# Mutating a minibinder against a dioxygenase small subunit

The target is the small subunit of 3-phenylpropionate/cinnamic acid dioxygenase from Saccharopolyspora.

Target sequence: MSTAEVRAEVEDLLAAYALGYDEGDPELIAECFTADAELSLEVGGEEPAGPFRGREAIVEMMRATARSQSDRRRHVLTNLVLQHEGDRARARCYLTLFAVADGALRAVTTGDYLTEMHRTEQGWRLTRLRIRLDLPY

Starting binder: GEERKRAIEALAERTEREAKEKGAEESPTYILFKFQLQRFRRDPDNPDVQDVFVEVAERVLEEVKQL

The predicted pose of the binder on its target:
Amino acid sequence: MSTAEVRAEVEDLLAAYALGYDEGDPELIAECFTADAELSLEVGGEEPAGPFRGREAIVEMMRATARSQSDRRRHVLTNLVLQHEGDRARARCYLTLFAVADGALRAVTTGDYLTEMHRTEQGWRLTRLRIRLDLPY
Amino acid sequence: GEERKRAIEALAERTEREAKEKGAEESPTYILFKFQLQRFRRDPDNPDVQDVFVEVAERVLEEVKQL
């Protein structure tokens, strides 16, 4: 695949992840990860949470966390930088997280995603996601 | 209020102790429990965060009971 084609598919993958979380769609989130994927999360230089190992653990963490968030959220991913070789890719992007509650729009936090991906028969899938947030979310 | 926050800290301590006694500290549910404990300590007055923490902690306790 060309780099441009890989970039398009990776952008779709990261968008599906963000939409899956924001729309409360655990099946869409699950489809973003390989079965043995890992996720870690750190906030403001605190000790990282995780790693959450495996697709099921990742999805359950996201479902549990989302239950404690009563606002309407929008994960906006930008500034994607991609490197790929064969069936493996790495990408970094920024997260800007907005929330709407009580008729007000609020910037919740910023951060970045460090990702590793493999190409599967079903397309590109996340094998590792490291989420680094500047503030609590 | 303050009574519930104290109960949650007591639940956290009990959950940590029982998971350690049963060698369950690497289970997926325990890792989630530690994450939700961090969230509770950052935002201890949020009732939704409190509720999620209690649910996850009780799940750990149920799982370790079966070991």

Nothing here has been assayed; all structures and effects on binding are computed predictions.

## 1. Isoleucine 31 to phenylalanine

Compared with the parent, here the starting binder, isoleucine 31 to phenylalanine is predicted to reduce affinity sharply. Ile31, on the binder's second helix, lies against target Gly50 and Phe52. The mutant cannot be placed reliably, perhaps because the ring needs more room.

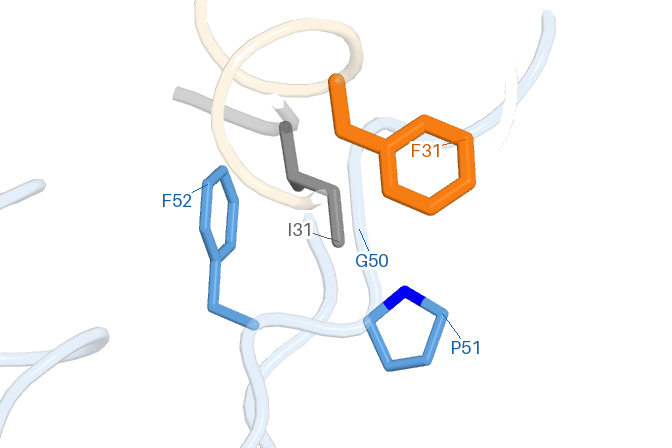
Isoleucine 31 to phenylalanine, with the old side chain gray, the new one orange, and target Gly50, Pro51 and Phe52 blue. Each close-up shows one of several predicted models, with close polar atoms joined by dashes; the text counts only contacts that most of the models share.

## 2. Valine 49 to alanine

Valine 49 to alanine renders the binder neither more nor less potent in the prediction, so the parent stays. Both residues only graze target Ser68 from the third helix. Binder Asn46 gains a hydrogen bond to the Ser68 backbone, while Leu32 loses contact with target Ala64.

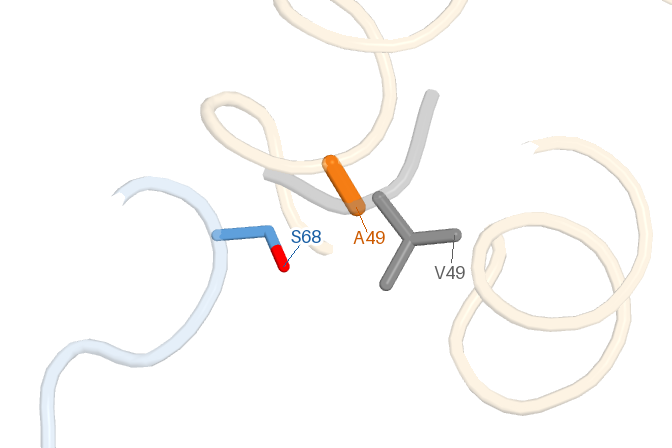
Valine 49 to alanine, beside target Ser68.

## 3. Glutamate 55 to arginine

Glutamate 55 to arginine produces much looser predicted binding than the parent's. Glu55, on the third helix, forms a salt bridge with target Arg67. Reversing the charge presumably turns attraction into repulsion, and no convincing complex emerges.

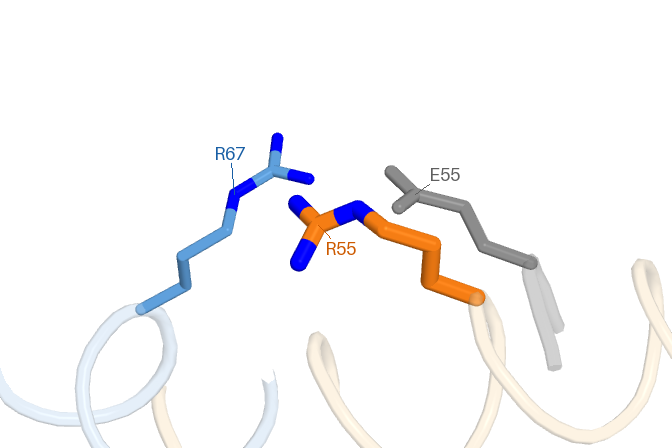
Glutamate 55 to arginine, beside target Arg67.

## 4. Glutamate 55 to leucine

With glutamate 55 changed to leucine, the binder's hold is expected to loosen. Leucine cannot pair with the charge of target Arg67, and the binding mode becomes uncertain. Merely avoiding repulsion seems insufficient.

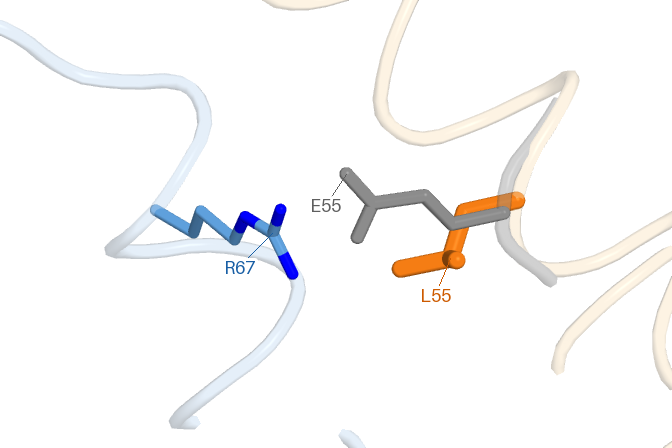
Glutamate 55 to leucine, with target Arg67.

## 5. Leucine 32 to lysine

Once leucine 32 is mutated to lysine, the design becomes a far weaker binder in the model. Leu32 reaches from the second helix to target Phe52, Met61 and Ala64. The mutant has no dependable placement, probably because burying a charge on this hydrophobic patch is costly.

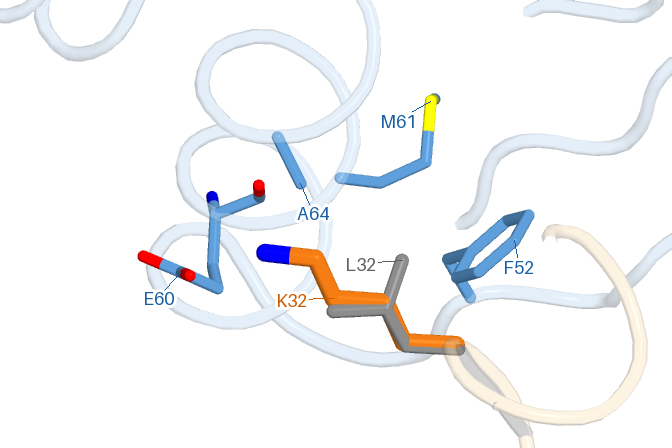
Leucine 32 to lysine, overlaid on the parent's pose, with target Phe52, Glu60, Met61 and Ala64.

## 6. Glutamine 36 to lysine

Carrying glutamine 36 to lysine, the modelled complex appears much less stable than the parent's. Gln36, on the second helix, hydrogen bonds to target Thr65, whereas the mutant's contacts are unresolved. A longer, charged side chain that can only donate hydrogen bonds may substitute poorly for the amide.

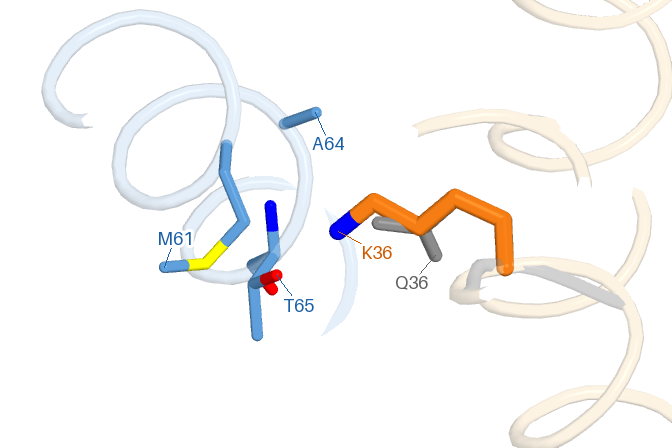
Glutamine 36 to lysine, overlaid on the parent's pose, with target Met61, Ala64 and Thr65.

## 7. Glutamate 55 to histidine

Relative to the parent, glutamate 55 to histidine is predicted to reduce affinity. Histidine is polar but offers target Arg67 no negative charge, which likely explains the loss, although the mutant's geometry is uncertain.

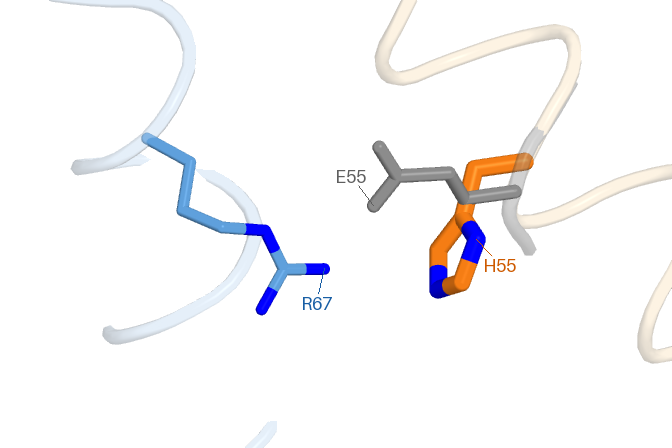
Glutamate 55 to histidine, near target Arg67.

## 8. Valine 49 to methionine

Valine 49 to methionine leaves the binder's computed potency about the same. Methionine rests against target Ser68, which valine scarcely reaches, but covering a small polar residue apparently adds little. The parent keeps valine.

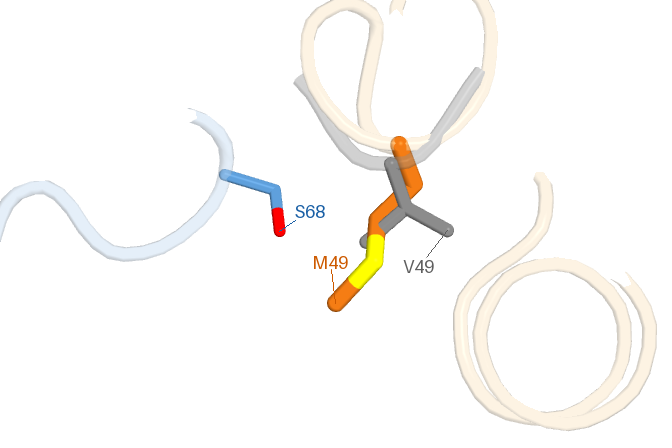
Valine 49 to methionine, beside target Ser68.

## 9. Leucine 32 to phenylalanine

Leucine 32 to phenylalanine produces far looser modelled binding than the parent's. Leucine's fit against target Phe52, Met61 and Ala64 gives way to an ill-defined complex. Phenylalanine is also hydrophobic, so its size or flat shape is the likely difficulty.

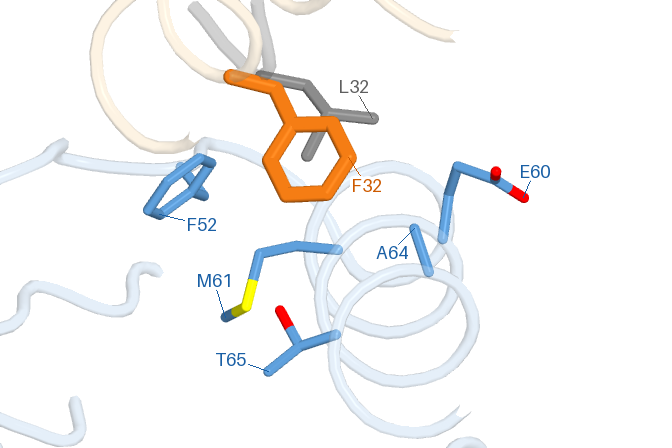
Leucine 32 to phenylalanine, among target Phe52, Glu60, Met61, Ala64 and Thr65.

## 10. Aspartate 48 to asparagine

Provided aspartate 48 is changed to asparagine, the binder's hold is expected to tighten, and this mutant becomes the parent. Both residues sit against target Ser68 from the start of the third helix, so the contacts do not explain the gain. A neutral amide may be easier to shield from water.

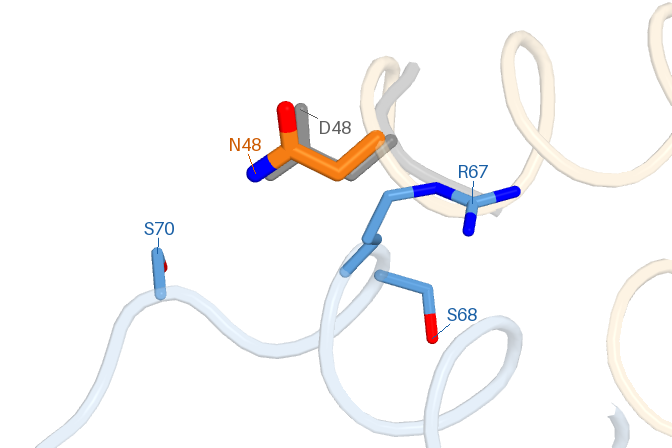
Aspartate 48 to asparagine, with target Arg67, Ser68 and Ser70.

## 11. Proline 28 to valine

Once proline 28 to valine is introduced, the design is predicted to become a much weaker binder. Pro28 only brushes target Ala57, yet the mutant finds no clear binding mode. So slight a contact hardly explains this; proline may instead shape the start of the second helix.

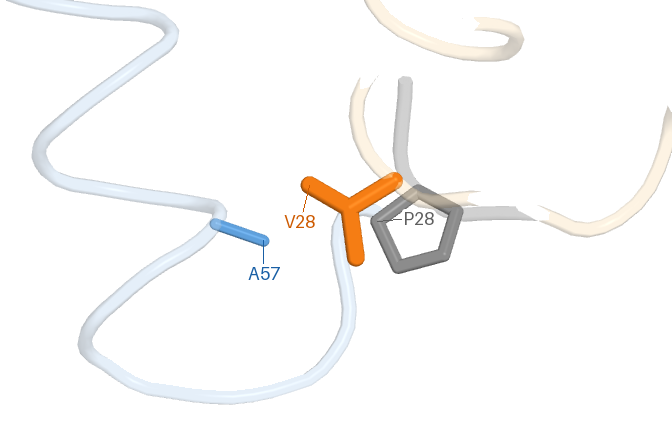
Proline 28 to valine, near target Ala57.

## 12. Leucine 32 to tyrosine

Carrying leucine 32 to tyrosine, the computed complex appears far less stable than the parent's. Leu32 contacts target Phe52 and Met61 in this parent, while the mutant cannot be positioned with confidence. As with phenylalanine, the ring probably fits poorly.

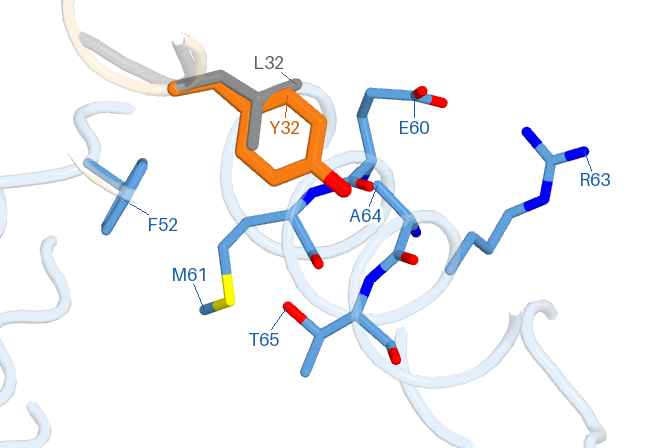
Leucine 32 to tyrosine, overlaid on the parent's pose, with target residues including Phe52, Met61 and Ala64.

## 13. Arginine 59 to methionine

Arginine 59 to methionine is predicted to lower affinity compared with the parent. The salt bridge from this third-helix position to target Glu60 dwindles to a glancing contact. Packing losses may also contribute: binder Phe35 leaves target Tyr137, Arg39 leaves target Thr65, and Arg42 leaves target Val43.

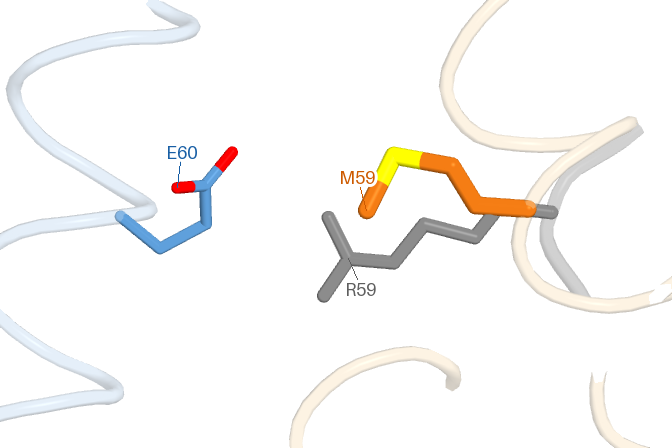
Arginine 59 to methionine, beside target Glu60.

## 14. Arginine 39 to leucine

Arginine 39 to leucine renders the binder more potent in the prediction and is carried forward. Arg39, on the second helix, lies against target Thr65 and hydrogen bonds to target Ser68; leucine merely skims both. The contacts do not account for the improvement, though leucine may cost less to desolvate and immobilize.

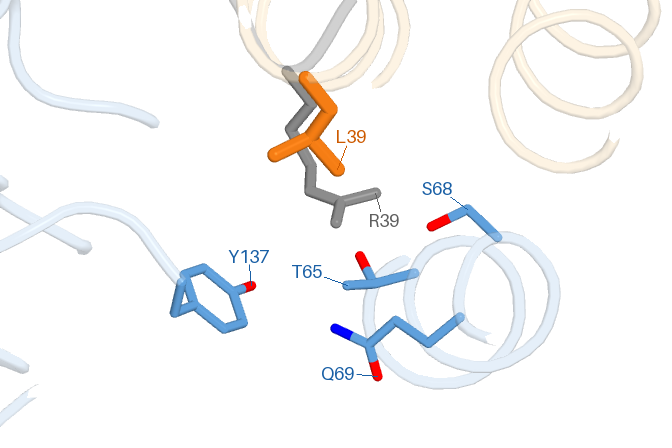
Arginine 39 to leucine, with target Thr65, Ser68, Gln69 and Tyr137.

## 15. Valine 49 to alanine

In the parent carrying Asn48 and Leu39, valine 49 to alanine produces tighter predicted binding and is kept. Valine's marginal contact with target Ser68 becomes a hydrogen bond between the backbones. Binder Asn46 also bonds to the Ser68 backbone, Gln36 meets target Ala64, and Leu39 settles onto target Thr65.

The smaller side chain may permit a closer approach. Since the same mutation is neutral in mutant 2, its benefit appears to depend on Asn48, Leu39 or both.

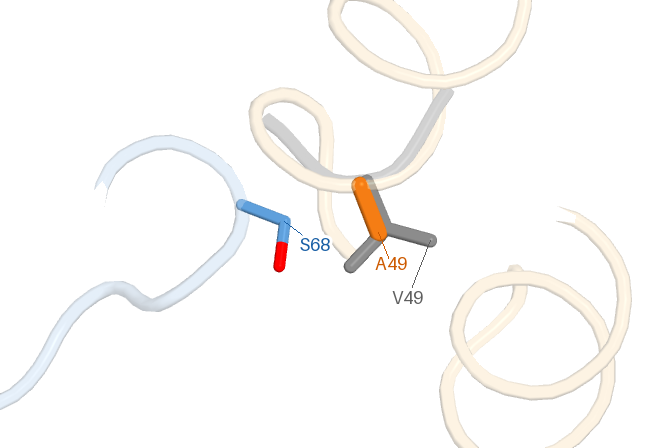
Valine 49 to alanine, with target Ser68.

## 16. Valine 52 to aspartate

With valine 52 changed to aspartate, the binder's hold is expected to loosen. Val52, on the third helix, nestles against target Ala64, Arg67 and Ser68. Aspartate keeps only Arg67, adding a salt bridge to it.

Nearby, binder Leu32 trades target Ala64 for Glu60, and Leu39 gains target Ala64 and Ser68, but target Thr65 loses its Phe35 contact and Gln36 hydrogen bond. The new charge pair apparently cannot repay these losses.

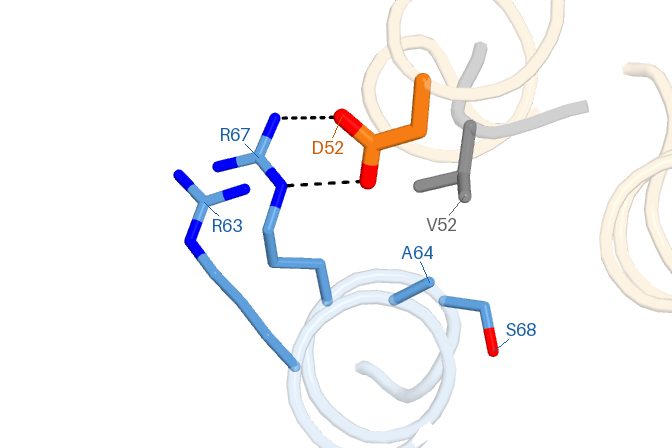
Valine 52 to aspartate, among target Arg63, Ala64, Arg67 and Ser68.

## 17. Leucine 32 to isoleucine

Once leucine 32 to isoleucine is introduced, the modelled binder is neither tighter nor weaker, and leucine stays. Isoleucine retains target Met61 and exchanges Ala64 for Phe52 and Glu60. The patch seems to tolerate different branching in an aliphatic residue of equal size.

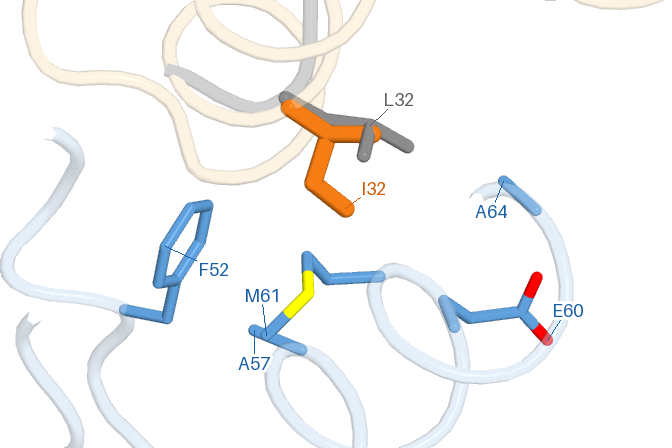
Leucine 32 to isoleucine, with target Phe52, Ala57, Glu60, Met61 and Ala64.

## 18. Arginine 59 to valine

Carrying arginine 59 to valine, the predicted complex appears much less stable than the parent's. The bridge to target Glu60 disappears and the binder shifts, setting Val59 against target Ala64 and Arg67, and Pro28 against target Phe52, Ala57 and Glu60. Binder Ile31 loses target Gly50, and Phe35 loses target Phe52 and Met61. As with methionine, removing the bridge seems to unsettle distant packing.

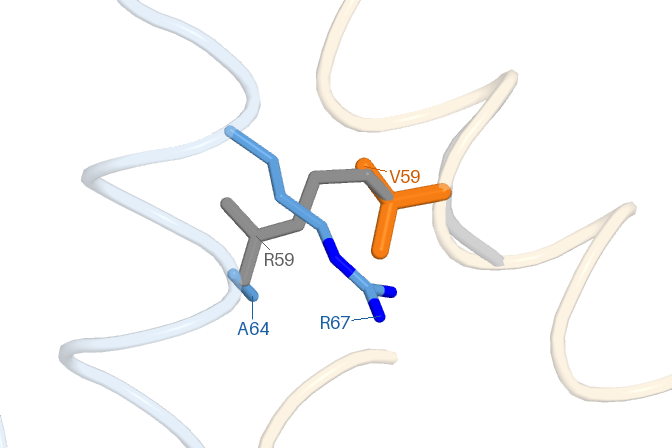
Arginine 59 to valine, with the parent overlaid on the new pose, near target Ala64 and Arg67.

## 19. Glutamate 55 to glutamine

Compared with the parent, glutamate 55 to glutamine is predicted to reduce affinity greatly. The salt bridge to target Arg67 becomes a hydrogen bond, and binder Asn48 and Ala49 lose their bonds to the backbones of target Gln69 and Ser68, respectively. Glutamine nearly matches glutamate in shape, which points to charge as the requirement.

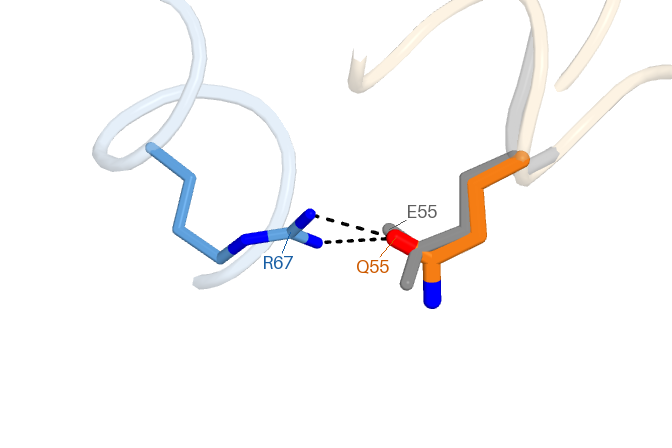
Glutamate 55 to glutamine, beside target Arg67.

## The final design and what the predictions favor

Mutant 15 is the best design overall, with far better predicted binding than the start. It combines arginine 39 to leucine, aspartate 48 to asparagine and valine 49 to alanine.

Final binder: GEERKRAIEALAERTEREAKEKGAEESPTYILFKFQLQLFRRDPDNPNAQDVFVEVAERVLEEVKQL

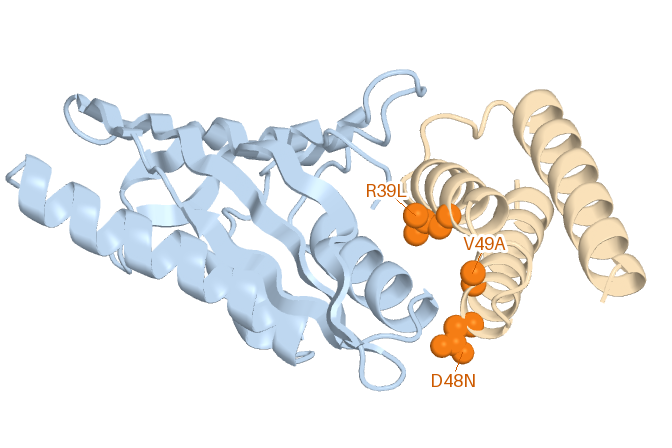
The final complex, with the target pale blue, the binder pale orange, and side chains that differ from the start as orange spheres.

On the binder's second helix, the predictions favor Pro28 followed by medium-sized aliphatic residues: Ile31 against target Gly50 and Phe52, leucine or isoleucine at 32 against target Met61, and Leu39 against target Thr65, to which Gln36 hydrogen bonds. Binder Phe35 covers target Leu41, Ala49, Phe52, Met61 and Thr65, Gln38 bonds to the backbone of target Glu47, and Arg42 pairs with target Glu46, although alternatives at these positions are untested.

On the third helix, they favor a negative charge at 55 facing target Arg67, a positive charge at 59 facing target Glu60, and nonpolar Val52. Neutral Asn48 and small Ala49, together with Asn46 in the preceding loop, engage the target backbone at Ser68 and Gln69.

The predictions argue against aromatic rings at binder positions 31 and 32, lysine at 32 or 36, valine at 28, aspartate at 52, and any loss of the complementary charges at 55 and 59.